# Reading a Binding Interface on a Head-Tail Adaptor Protein

The target is a head-tail adaptor protein from Sphingomonadales, a bacterial order, and the sequence shown may be only one domain of it.

Target sequence: MKAGPRDDLITFQRYKQTENSFGEPEDADEPTAIGEAYAEVIYGKGSERREAAKESAKVPATFRVRANTLTRSIRTGDQIAFDGAVWDIESNVPLDRDGREITATRLS

The binder is an antibody Fv with a heavy chain (HC) and a light chain (LC), each numbered straight along its sequence from its first residue.

Starting design, HC then LC: VH: EVQLVESGGGLVQPGRSLTLSCGASGFTFSDYAMHWVRQAPGKGLEWVSGIDEDSELIGYADSVKGRFIISRDNAKNSLYLHMRSLTAEDTALYYCAKNDGPFSISVTKLQYWGQGTLVTVSS VL: QSVLTQPPSVSAAPGQKVAISCSGSTSISSNVDVSWYQQFPGTAPKLLLYDNKPSSSGIPDRFSGSKSGTSATLGITGLQTGDEAVYFCSTYDFSQRQGLFGGGTKLTVL

In silico complex, binder last:
């Protein structure tokens, strides 16, 4: 019955570079969705922090996804859209032989 | 060199089933999402279905949902489209296409296409 | 299901420029990429642009793309008779997990 622990669909997004009125590079005003993955979402030590910050504040989580071309390409500066919120990605490291472990923080 | 070769098309009666195949070579098949796109004679392109590398993310166009099943066999470098309950509106040239971007089942970068296999649904 | 709208045809003289629009209110928002495909009669579609940039070094730089609001535009300058083809825009609807193609625009160079 189980598809494994990766039961939540997440969307990765990235701010693309544009030019300002002076021809200098700057990030776009809105991010672009760059792909999807099923993830296991693991909330970290945020339970005590959430209580202190009233649950709408910065919430750390770990997203475990299968390794593929998309998930290996995810870097700091990228974001996850999940659970009605946007999460800033802090790290992306190997998990076993076929996964990625991505840490992120919800900034409400 | 990337090659995609579709097969399995033909003339079938309405209500019948047909399975299309796409043999892939020249790349590591298991690293890429794959898609079926069709084109009715004299008409535009219609995305039919897509499948990611691991068969975890699968999408279908509304016109085929519940009737078509996409699958892949990474050991055989093969993509399949199992079509059931065919109607005349399914008559089209069916292309196999390789996603060549970082997106799992996105159609934003279908760099390589096969020649297509023709399916004709007629009485 | 989301819809991408393109004009059915456009025309211009050799050497001129043309713009082909692609509209879709929610499916072309700033948060989703748009791609453009060229198709000559009897052949498979060819990817021209993704992310407003040429898909490969073989695509002339006179093909360009832009995206603003809910619209995307394929621009072609220095038109040649060999540019006569059907042009399709394409995007992905993440909410439905569906690819989308516009209806196609036939370019005639006269």
């Amino acid at each position: 019955m189980k598809a494994g622990p990766r039961d939540d669909l997440i969307t990765f997004q990235r701010y693309k570079q544009t030019e300002n009125s002076f021809g200098e590079p700057e990030d776009a005003d809105e991010p672009t969705a760059i792909g999807e993955a099923y993830a296991e979402v693991i909330y970290g030590k945020g339970s005590e922090r959430r209580e202190a910050a009233k649950e709408s504040a910065k919430v750390p989580a770990t997203f475990r996804v299968r390794a593929n071309t998309l998930t290996r390409s995810i870097r700091t500066g990228d974001q996850i859209a999940f659970d009605g919120a946007v999460w800033d990605i802090e790290s992306n490291v190997p998990l076993d032989r076929d996964g990625r472990e991505i840490t992120a923080t919800r900034l409400s | 060199e990337v090659q995609l070769v579709e097969s399995g098309g033909g003339l079938v009666q309405p209500g019948r089933s047909l399975t299309l195949s796409c043999g892939a070579s020249g790349f590591t098949f298991s690293d890429y999402a794959m898609h079926w796109v069709r084109q009715a004679p004299g008409k535009g392109l219609e995305w039919v279905s897509g499948i990611d590398e691991d068969s975890e993310l699968i999408g279908y166009a509304d016109s085929v949902k519940g009737r078509f099943i996409i699958s892949r066999d990474n050991a055989k470098n093969s993509l399949y489209l199992h079509m059931r309950s065919l109607t005349a509106e399914d008559t089209a040239l069916y292309y196999c296409a390789k996603n060549d971007g970082p997106f799992s089942i996105s159609v934003t970068k279908l760099q390589y296409w096969g020649q297509g296999t023709l399916v004709t649904v007629s009485s | 299901q989301s819809v991408l709208t393109q004009p059915p045809s456009v025309s211009a003289a050799p050497g001129q420029k043309v713009a082909i629009s692609c509209s879709g209110s929610t499916s072309i928002s700033s948060n989703v990429d748009v791609s453009w495909y060229q198709q000559f009669p009897g052949t498979a579609p060819k990817l021209l642009l993704y992310d407003n940039k040429p898909s490969s070094s073989g695509i002339p730089d006179r093909f360009s793309g832009s995206k603003s609001g809910t619209s995307a535009t394929l621009g072609i300058t220095g038109l040649q008779t060999g540019d006569e083809a059907v042009y399709f825009c394409s995007t992905y609807d993440f909410s439905q997990r569906q690819g989308l193609f516009g209806g196609g625009t036939k370019l005639t160079v006269l």

Every structure and every outcome below is computed by a structural model, not measured; the effects are plausible, but nobody has verified them.

## Heavy-chain loops H2 and H3, facing R6, I34 and T69

How would you classify the effect of HC E56D/F103Y on binding to the target: increased, decreased or unchanged? Increased, according to the prediction, and by a plain margin, so both replacements are carried forward. At position 56 in H2, the shorter acid keeps the salt bridge that E56 makes with the target's R6 and also rests against R66. At position 103 in H3, Y103 stays against I34, as F103 did. Nearby, HC E53 gains hydrogen bonds to T69, both to its side chain and to its backbone. A likely reason is that D56 keeps the negative charge this arginine-rich patch suits, though the two replacements are not separated.

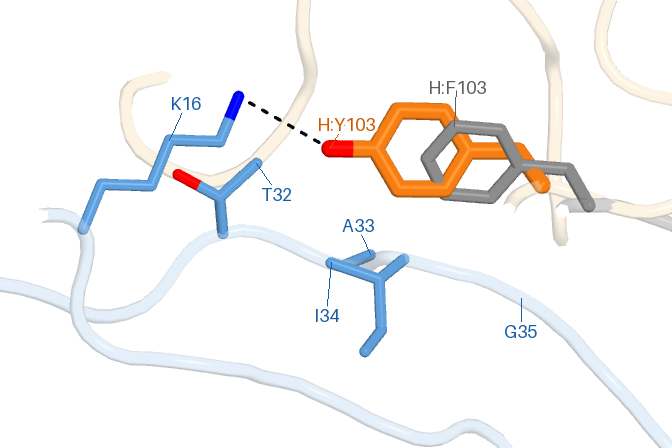
HC F103Y with the target's K16, T32, A33, I34 and G35; the old side chain is gray, the new one orange and the target's residues blue. Only one of the repeated predictions is pictured each time, with dashes for its possible hydrogen bonds; the text follows the consensus of the predictions, so the two can differ.

Is binding impaired by HC E53D/N99Q together with LC F94Y? Yes, the model expects it to be badly impaired, and the best design so far stays as it was. HC E53 sits in H2 against N68 and T69, with its hydrogen bonds to T69; here D53 only grazes N68. LC Y94, in L3, keeps F94's contacts with A33, G35 and E36 and adds I34. HC position 99 has no steady target contact before or after. Elsewhere, HC D56 trades its salt bridge with R6 for one with R66, and the light chain loses hydrogen bonds from S30 to E30 and from Y92 to E36. The lost T69 contacts probably matter, but the contacts can't say which replacement sets off the wider shift.

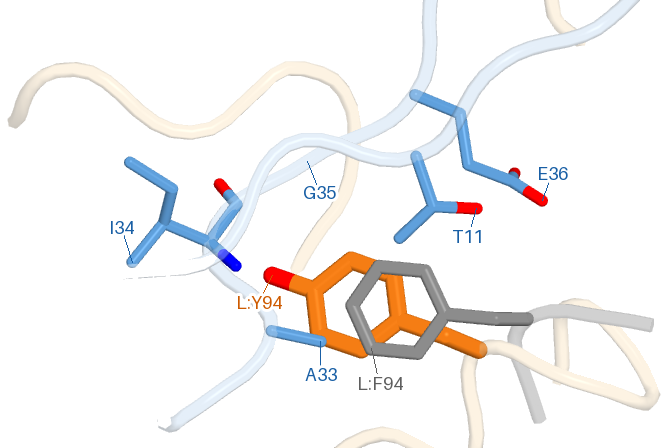
LC F94Y with the target's T11, A33, I34, G35 and E36.

Is the HC E53Q/D56E variant worth synthesizing if the goal is tighter predicted binding? No, it is predicted to bind worse, by a plain margin, and neither replacement is kept. Q53 loses the hydrogen bonds to T69 and the contact with N68, keeping only a light touch on T69. E56 does well on paper, with salt bridges to both R6 and R66 where D56 bridges R6 alone. The extra salt bridge evidently doesn't make up the difference. Q53 is about as long as E53 but uncharged, so the negative charge may be part of what position 53 offers.

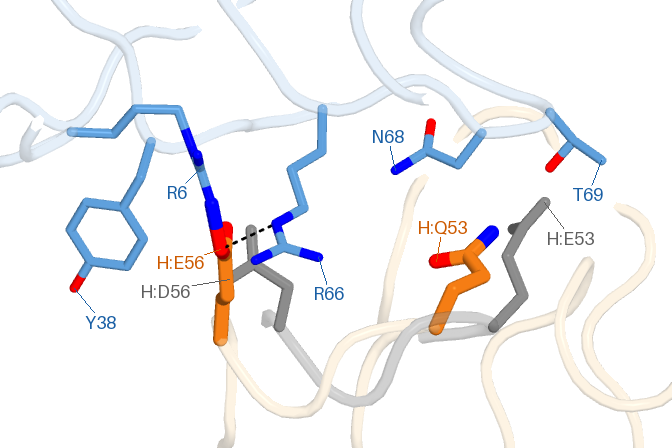
HC D56E and E53Q with the target's R6, Y38, R66, N68 and T69.

## H2 and the light-chain loops, from R66 to K16

What is the impact of HC D54E with LC V32D/R97F on the binding strength of this binder? Predicted binding strength falls sharply, and the best design so far is unchanged. In that design, HC D54 lies against R66 in H2, LC R97 in L3 rests on L9 and hydrogen-bonds to Y38, and LC V32 in L1 has no steady contact. With the three replacements, the model finds no arrangement it trusts, so there are no new contacts to read. R97F does remove a charged, hydrogen-bonding side chain, a plausible part of the loss, but the round can't isolate it.

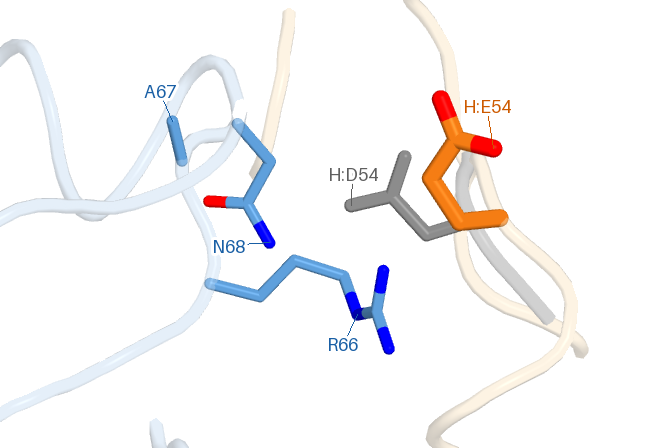
HC D54E, laid onto the earlier design's pose, with the target's R66, A67 and N68.

I'd be much obliged to know whether LC D33E/D51V/F94W improves the affinity of this binder for the target. No, predicted affinity drops by a wide margin, and the three replacements are left out. D33 in L1 and D51 in L2 both form salt bridges with the target's K16, while F94 covers A33, G35 and E36. The variant's placement is too uncertain to show what replaces those contacts. D51V takes away one of the two negative charges facing K16, which probably hurts; what E33 and W94 add to the loss stays open.

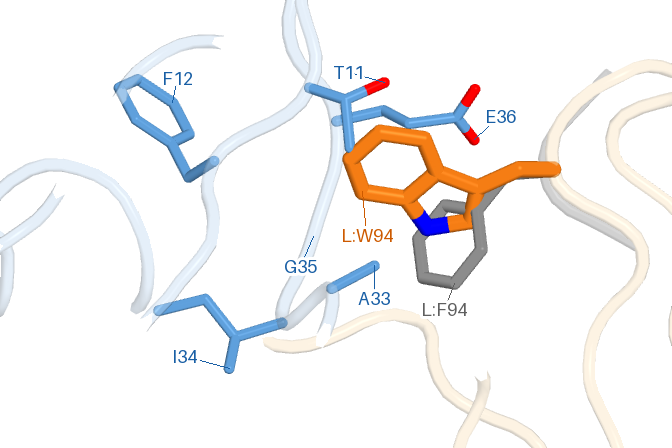
LC F94W, laid onto the earlier design's pose, with the target's T11, F12, A33, I34, G35 and E36.

## The hydrophobic contacts of H3 and L3

Does HC P102L with LC F94V represent an improvement in binding to the target? No, the model predicts a large regression, and the best design so far is unchanged. HC P102 in H3 makes only slight contact with L70, whereas LC F94 lies across A33, G35 and E36. The model can't place this variant reliably. Valine is smaller than phenylalanine and has no aromatic ring, so it probably covers less of that surface, though P102L may contribute too.

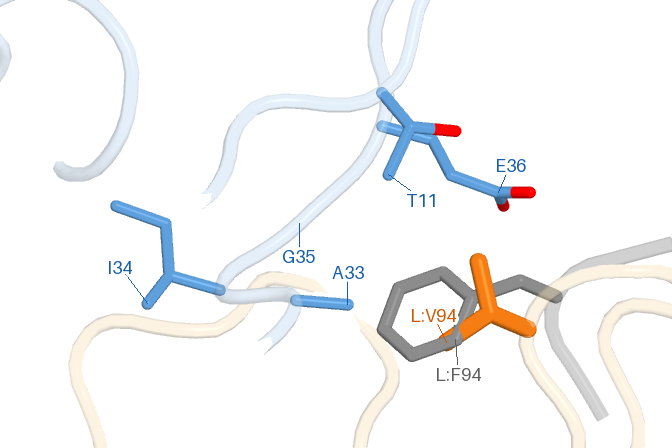
LC F94V with the target's T11, A33, I34, G35 and E36.

Should the effect of HC L57S/Y103H with LC F94W be classed as increased, decreased or unchanged binding? Decreased, by a large predicted margin, so none of the three is adopted. Each replacement falls on a residue in contact with the target: HC L57 in H2 with E36 and Y38, HC Y103 with I34, and LC F94 with A33, G35 and E36. No dependable pose emerges for the variant. L57S exchanges a greasy side chain for a small polar one, a likely cost, but the shares of H103 and W94 can't be told apart.

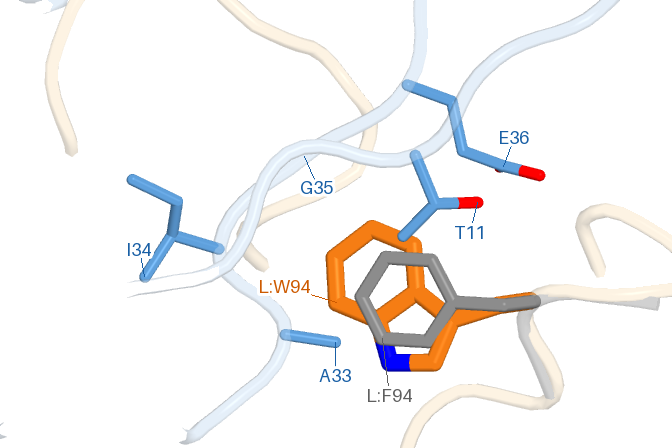
LC F94W, laid onto the earlier design's pose, with the target's T11, A33, I34, G35 and E36.

## L1 and L2, around K16 and A33

Is binding impaired by LC N31E/D33S? Yes, severely, by the model's estimate, and the best design so far keeps both original residues. N31 pairs with the target's A33, backbone to backbone, and D33 makes its salt bridge with K16. The variant's pose is unresolved, so the fate of either contact is unknown. S33 has no charge to offer K16, which probably explains part of the loss; N31E is harder to judge, since the N31 contact doesn't involve its side chain.

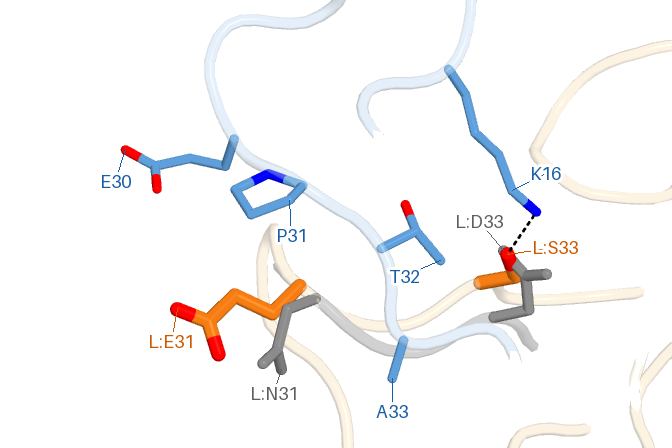
LC N31E and D33S with the target's K16, E30, P31, T32 and A33.

Is HC Y32S/E53D with LC D33P worth making if tighter predicted binding is what counts? No, the model expects it to bind worse, by a plain margin, and the best design so far stands. This time the pose can be read. HC D53 has only a light touch on N68 and loses T69, while LC P33 gives up the salt bridge with K16 and leans on T32 instead. HC position 32, in H1, has no steady contact either way. Other contacts go as well: HC Y103 with I34, LC D51's packing against K16 and LC F94's contact with G35. Losing the charge at LC position 33 is a likely contributor, alongside the weaker hold on T69.

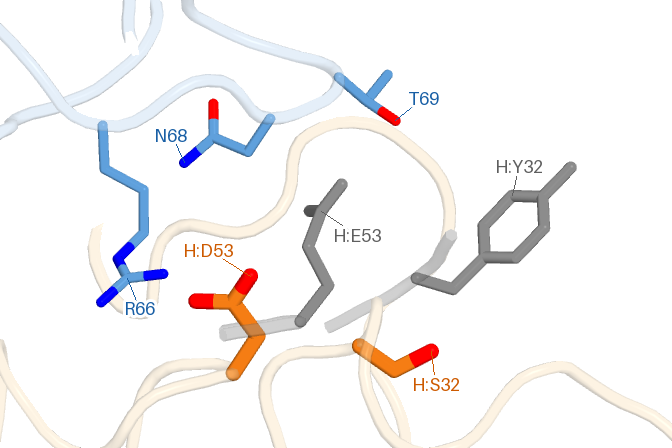
HC E53D and Y32S with the target's R66, N68 and T69.

What does LC N31I/D51N do to the binding strength of this binder? It is predicted to decrease it greatly, and neither replacement goes forward. D51 both packs against K16 and forms a salt bridge with it, and N31 makes the backbone pairing with A33. The model offers no trustworthy pose for the pair. Asparagine is close to aspartate in size but carries no charge, so the lost attraction to K16 is a reasonable suspect, with N31I not ruled out.

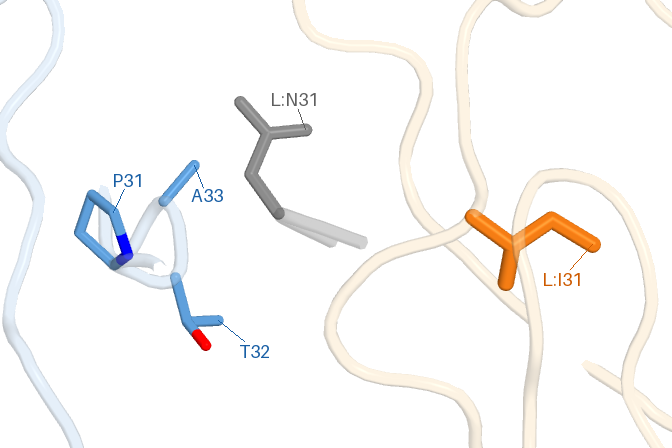
LC N31I, laid onto the earlier design's pose, with the target's P31, T32 and A33.

## Charge and polarity across the paratope

Could you kindly tell me whether HC Y103R/S104K with LC N31D improves affinity for the target? No, affinity is predicted to drop steeply, and the best design so far is kept. HC Y103 rests on I34, its neighbor S104 just reaches E36, and LC N31 pairs with the backbone of A33. What becomes of these contacts is unclear, because the variant has no reliable pose. R103 puts a positive charge where an aromatic ring met a hydrophobic isoleucine, probably a poor exchange, but the three replacements arrive together.

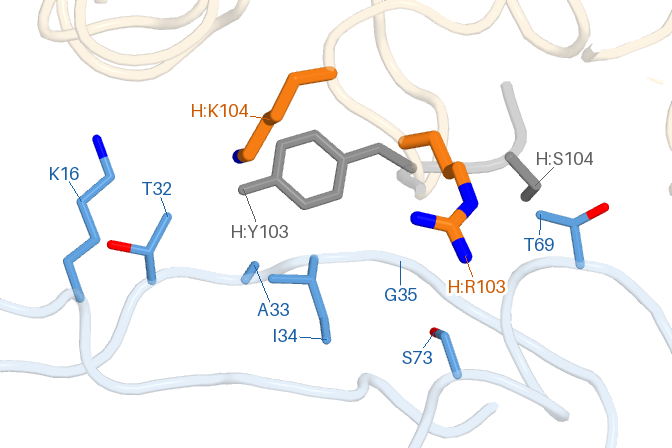
HC Y103R and S104K with the target's K16, T32, A33, I34, G35, T69 and S73.

Is HC D54Q with LC V32H/F94N an improvement in binding to the target? No, it is a large regression in the model's view, and nothing is carried over. HC D54 sits against R66, LC V32 has no steady contact, and LC F94 covers A33, G35 and E36. The new complex can't be placed with confidence. N94 swaps a broad aromatic ring for a small polar side chain, which likely costs contact area, though the other two replacements could also play a part.

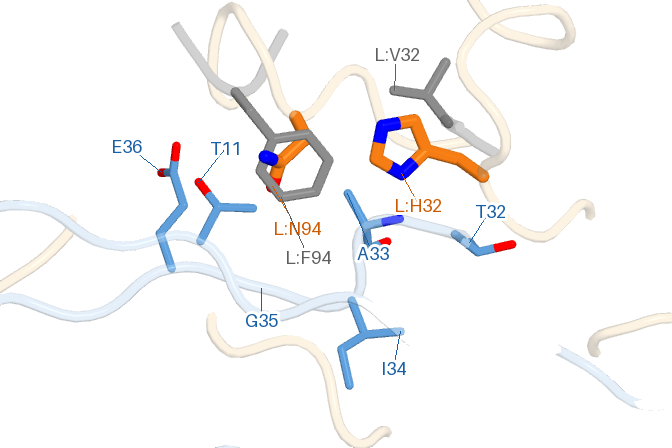
LC F94N and V32H with the target's T11, T32, A33, I34, G35 and E36.

Would HC D56T with LC Y92F leave binding increased, decreased or unchanged? Decreased, and heavily, by prediction; the best design so far retains D56 and Y92. D56 holds R6 through a salt bridge and touches R66, while Y92 in L3 hydrogen-bonds to E36. No convincing pose shows what follows. Threonine can't form D56's salt bridge and phenylalanine lacks tyrosine's hydroxyl, so both replacements give up polar chemistry, and either could drive the loss.

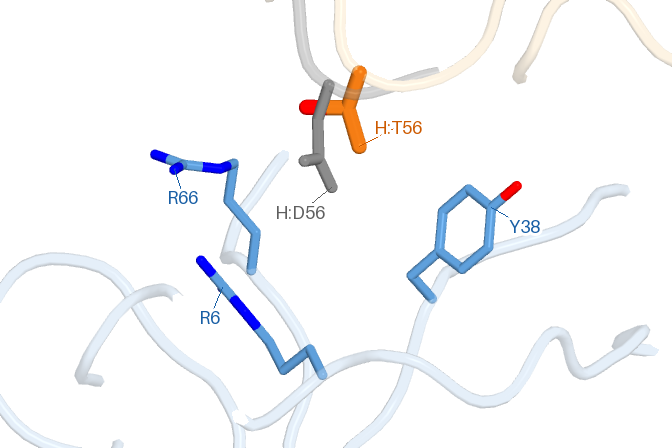
HC D56T with the target's R6, Y38 and R66.

Does HC E53K with LC D33E/F94N impair binding? Yes, the predicted loss is large, and the best design so far remains in place. HC E53 hydrogen-bonds to T69, LC D33 bridges to K16, and LC F94 lies over A33, G35 and E36. Again the model can't settle the complex. K53 reverses the charge near R66, and N94 gives up the aromatic ring; both are plausible costs. D33E keeps its charge, so charge alone gives no reason to blame it.

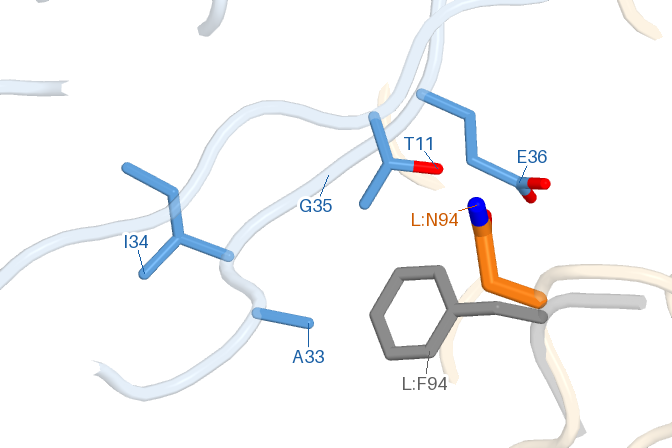
LC F94N, laid onto the earlier design's pose, with the target's T11, A33, I34, G35 and E36.

If the aim is tighter predicted binding, is HC D52S with LC N31I/D33A worth synthesizing? No, it is expected to bind far worse, and the best design so far is untouched. HC D52 in H2 only grazes N68, LC N31 makes its backbone pairing with A33, and LC D33 has the salt bridge with K16. The variant's own contacts can't be read reliably. The alanine at LC position 33 cannot form that salt bridge, a likely part of the loss, while the effects of D52S and N31I remain unknown.

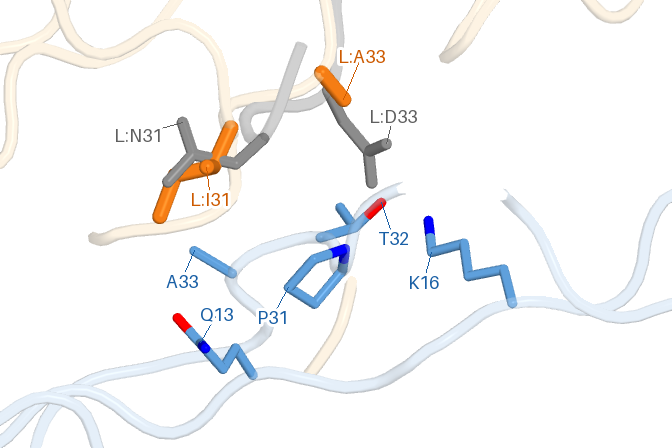
LC N31I and D33A with the target's Q13, K16, P31, T32 and A33.

## H2 and L3 together, then the edge of H3

What is the impact of HC E53D/D54V with LC F94Y on binding strength? Predicted binding strength increases by a large margin, and all three replacements are carried forward. HC D53 keeps the contact with N68 and both hydrogen bonds to T69 that E53 made. V54 stays against R66 and adds N68. LC Y94 holds A33, G35 and E36, reaches T11, and gains a hydrogen bond to the backbone of A33; beside it, Y92 now packs on E36 as well. Tyrosine keeps the aromatic ring and adds a hydroxyl, which may suit this mixed surface. Yet E53D and F94Y also appear in the earlier losing round with N99Q, so their benefit depends on context, and the gain belongs to the set.

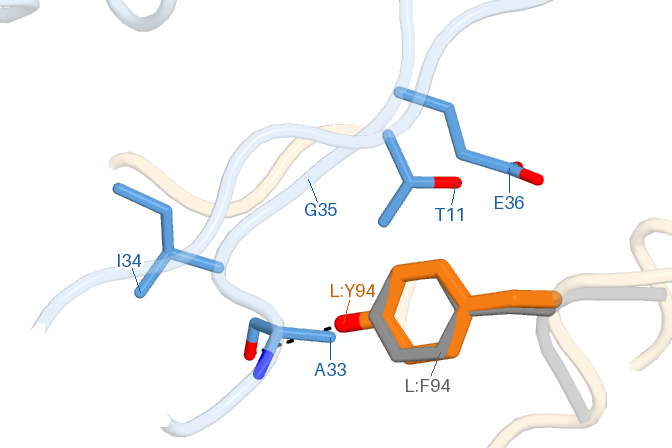
LC F94Y with the target's T11, A33, I34, G35 and E36.

Might I ask whether HC S104G with LC Q96L improves the affinity of this binder? No, predicted affinity is steady, so the best design so far stays as it is. S104 in H3 only brushes I34, G35, E36 and L70, and G104 has no steady contact at all. LC position 96, in L3, has none before or after. Such light contacts probably contribute little, which would fit the flat result.

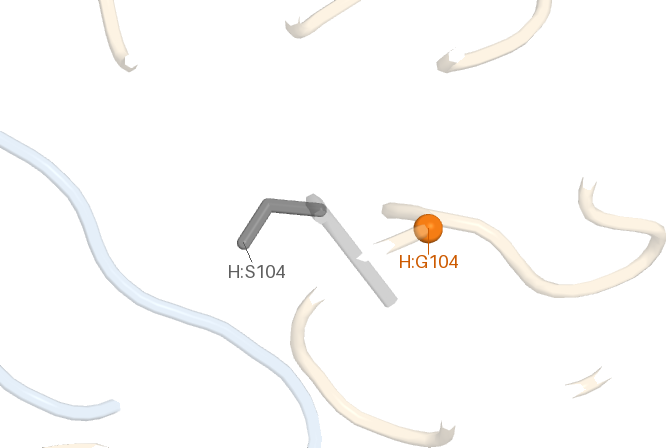
HC S104G, with the old binder laid onto the new pose; no target residue is close enough to be drawn.

## The final interface

The overall best is the design carrying HC E53D/D54V/E56D/F103Y and LC F94Y, predicted to bind far better than the starting design.

Final design, HC then LC: VH: EVQLVESGGGLVQPGRSLTLSCGASGFTFSDYAMHWVRQAPGKGLEWVSGIDDVSDLIGYADSVKGRFIISRDNAKNSLYLHMRSLTAEDTALYYCAKNDGPYSISVTKLQYWGQGTLVTVSS VL: QSVLTQPPSVSAAPGQKVAISCSGSTSISSNVDVSWYQQFPGTAPKLLLYDNKPSSSGIPDRFSGSKSGTSATLGITGLQTGDEAVYFCSTYDYSQRQGLFGGGTKLTVL

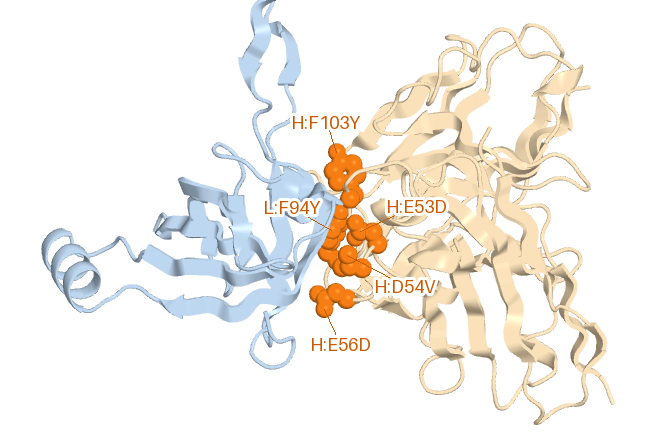
The whole final complex, with the target pale blue, the binder pale orange and the side chains that differ from the start shown as orange spheres.

## What this target wants from a binder

The predictions favor a binder that places negative charge opposite the target's basic residues. On the heavy chain, position 56 wants an acid for R6 and R66: aspartate is in the best design, and glutamate also forms the salt bridges. On the light chain, D33 and D51 both face K16. Every round that removes either charge loses, always in company with other replacements, so keeping both is the cautious choice. Glutamate at position 33 also appears only in losing rounds, so an acid of a different length is not a proven substitute.

HC position 53 needs a side chain that hydrogen-bonds to T69. Aspartate does this in the final design but not in two earlier rounds, so its neighbors matter. Next to it, position 54 accepts a small hydrophobic residue, with V54 touching R66 and N68; D54E and D54Q appear only in losing mixtures.

The middle of the target's surface, from A33 to E36, favors aromatic and hydrophobic contact. Tyrosine at LC position 94 is the best choice seen, though it also features in one losing round; valine, asparagine and tryptophan appear only in losing ones. HC Y103 against I34 and HC L57 against E36 and Y38 are worth keeping, as is LC Y92, with its hydrogen bond to E36. LC N31 pairs with A33 through its backbone, and no replacement tried there comes out ahead.

What to avoid, then, is neutralizing the acids that face K16 and R6, or putting small polar or positively charged side chains where the binder meets the hydrophobic middle. HC position 104 and LC position 96 look more forgiving, at least for the glycine and leucine tried together. Since most replacements come in groups, these are leanings of the model, best tested one at a time.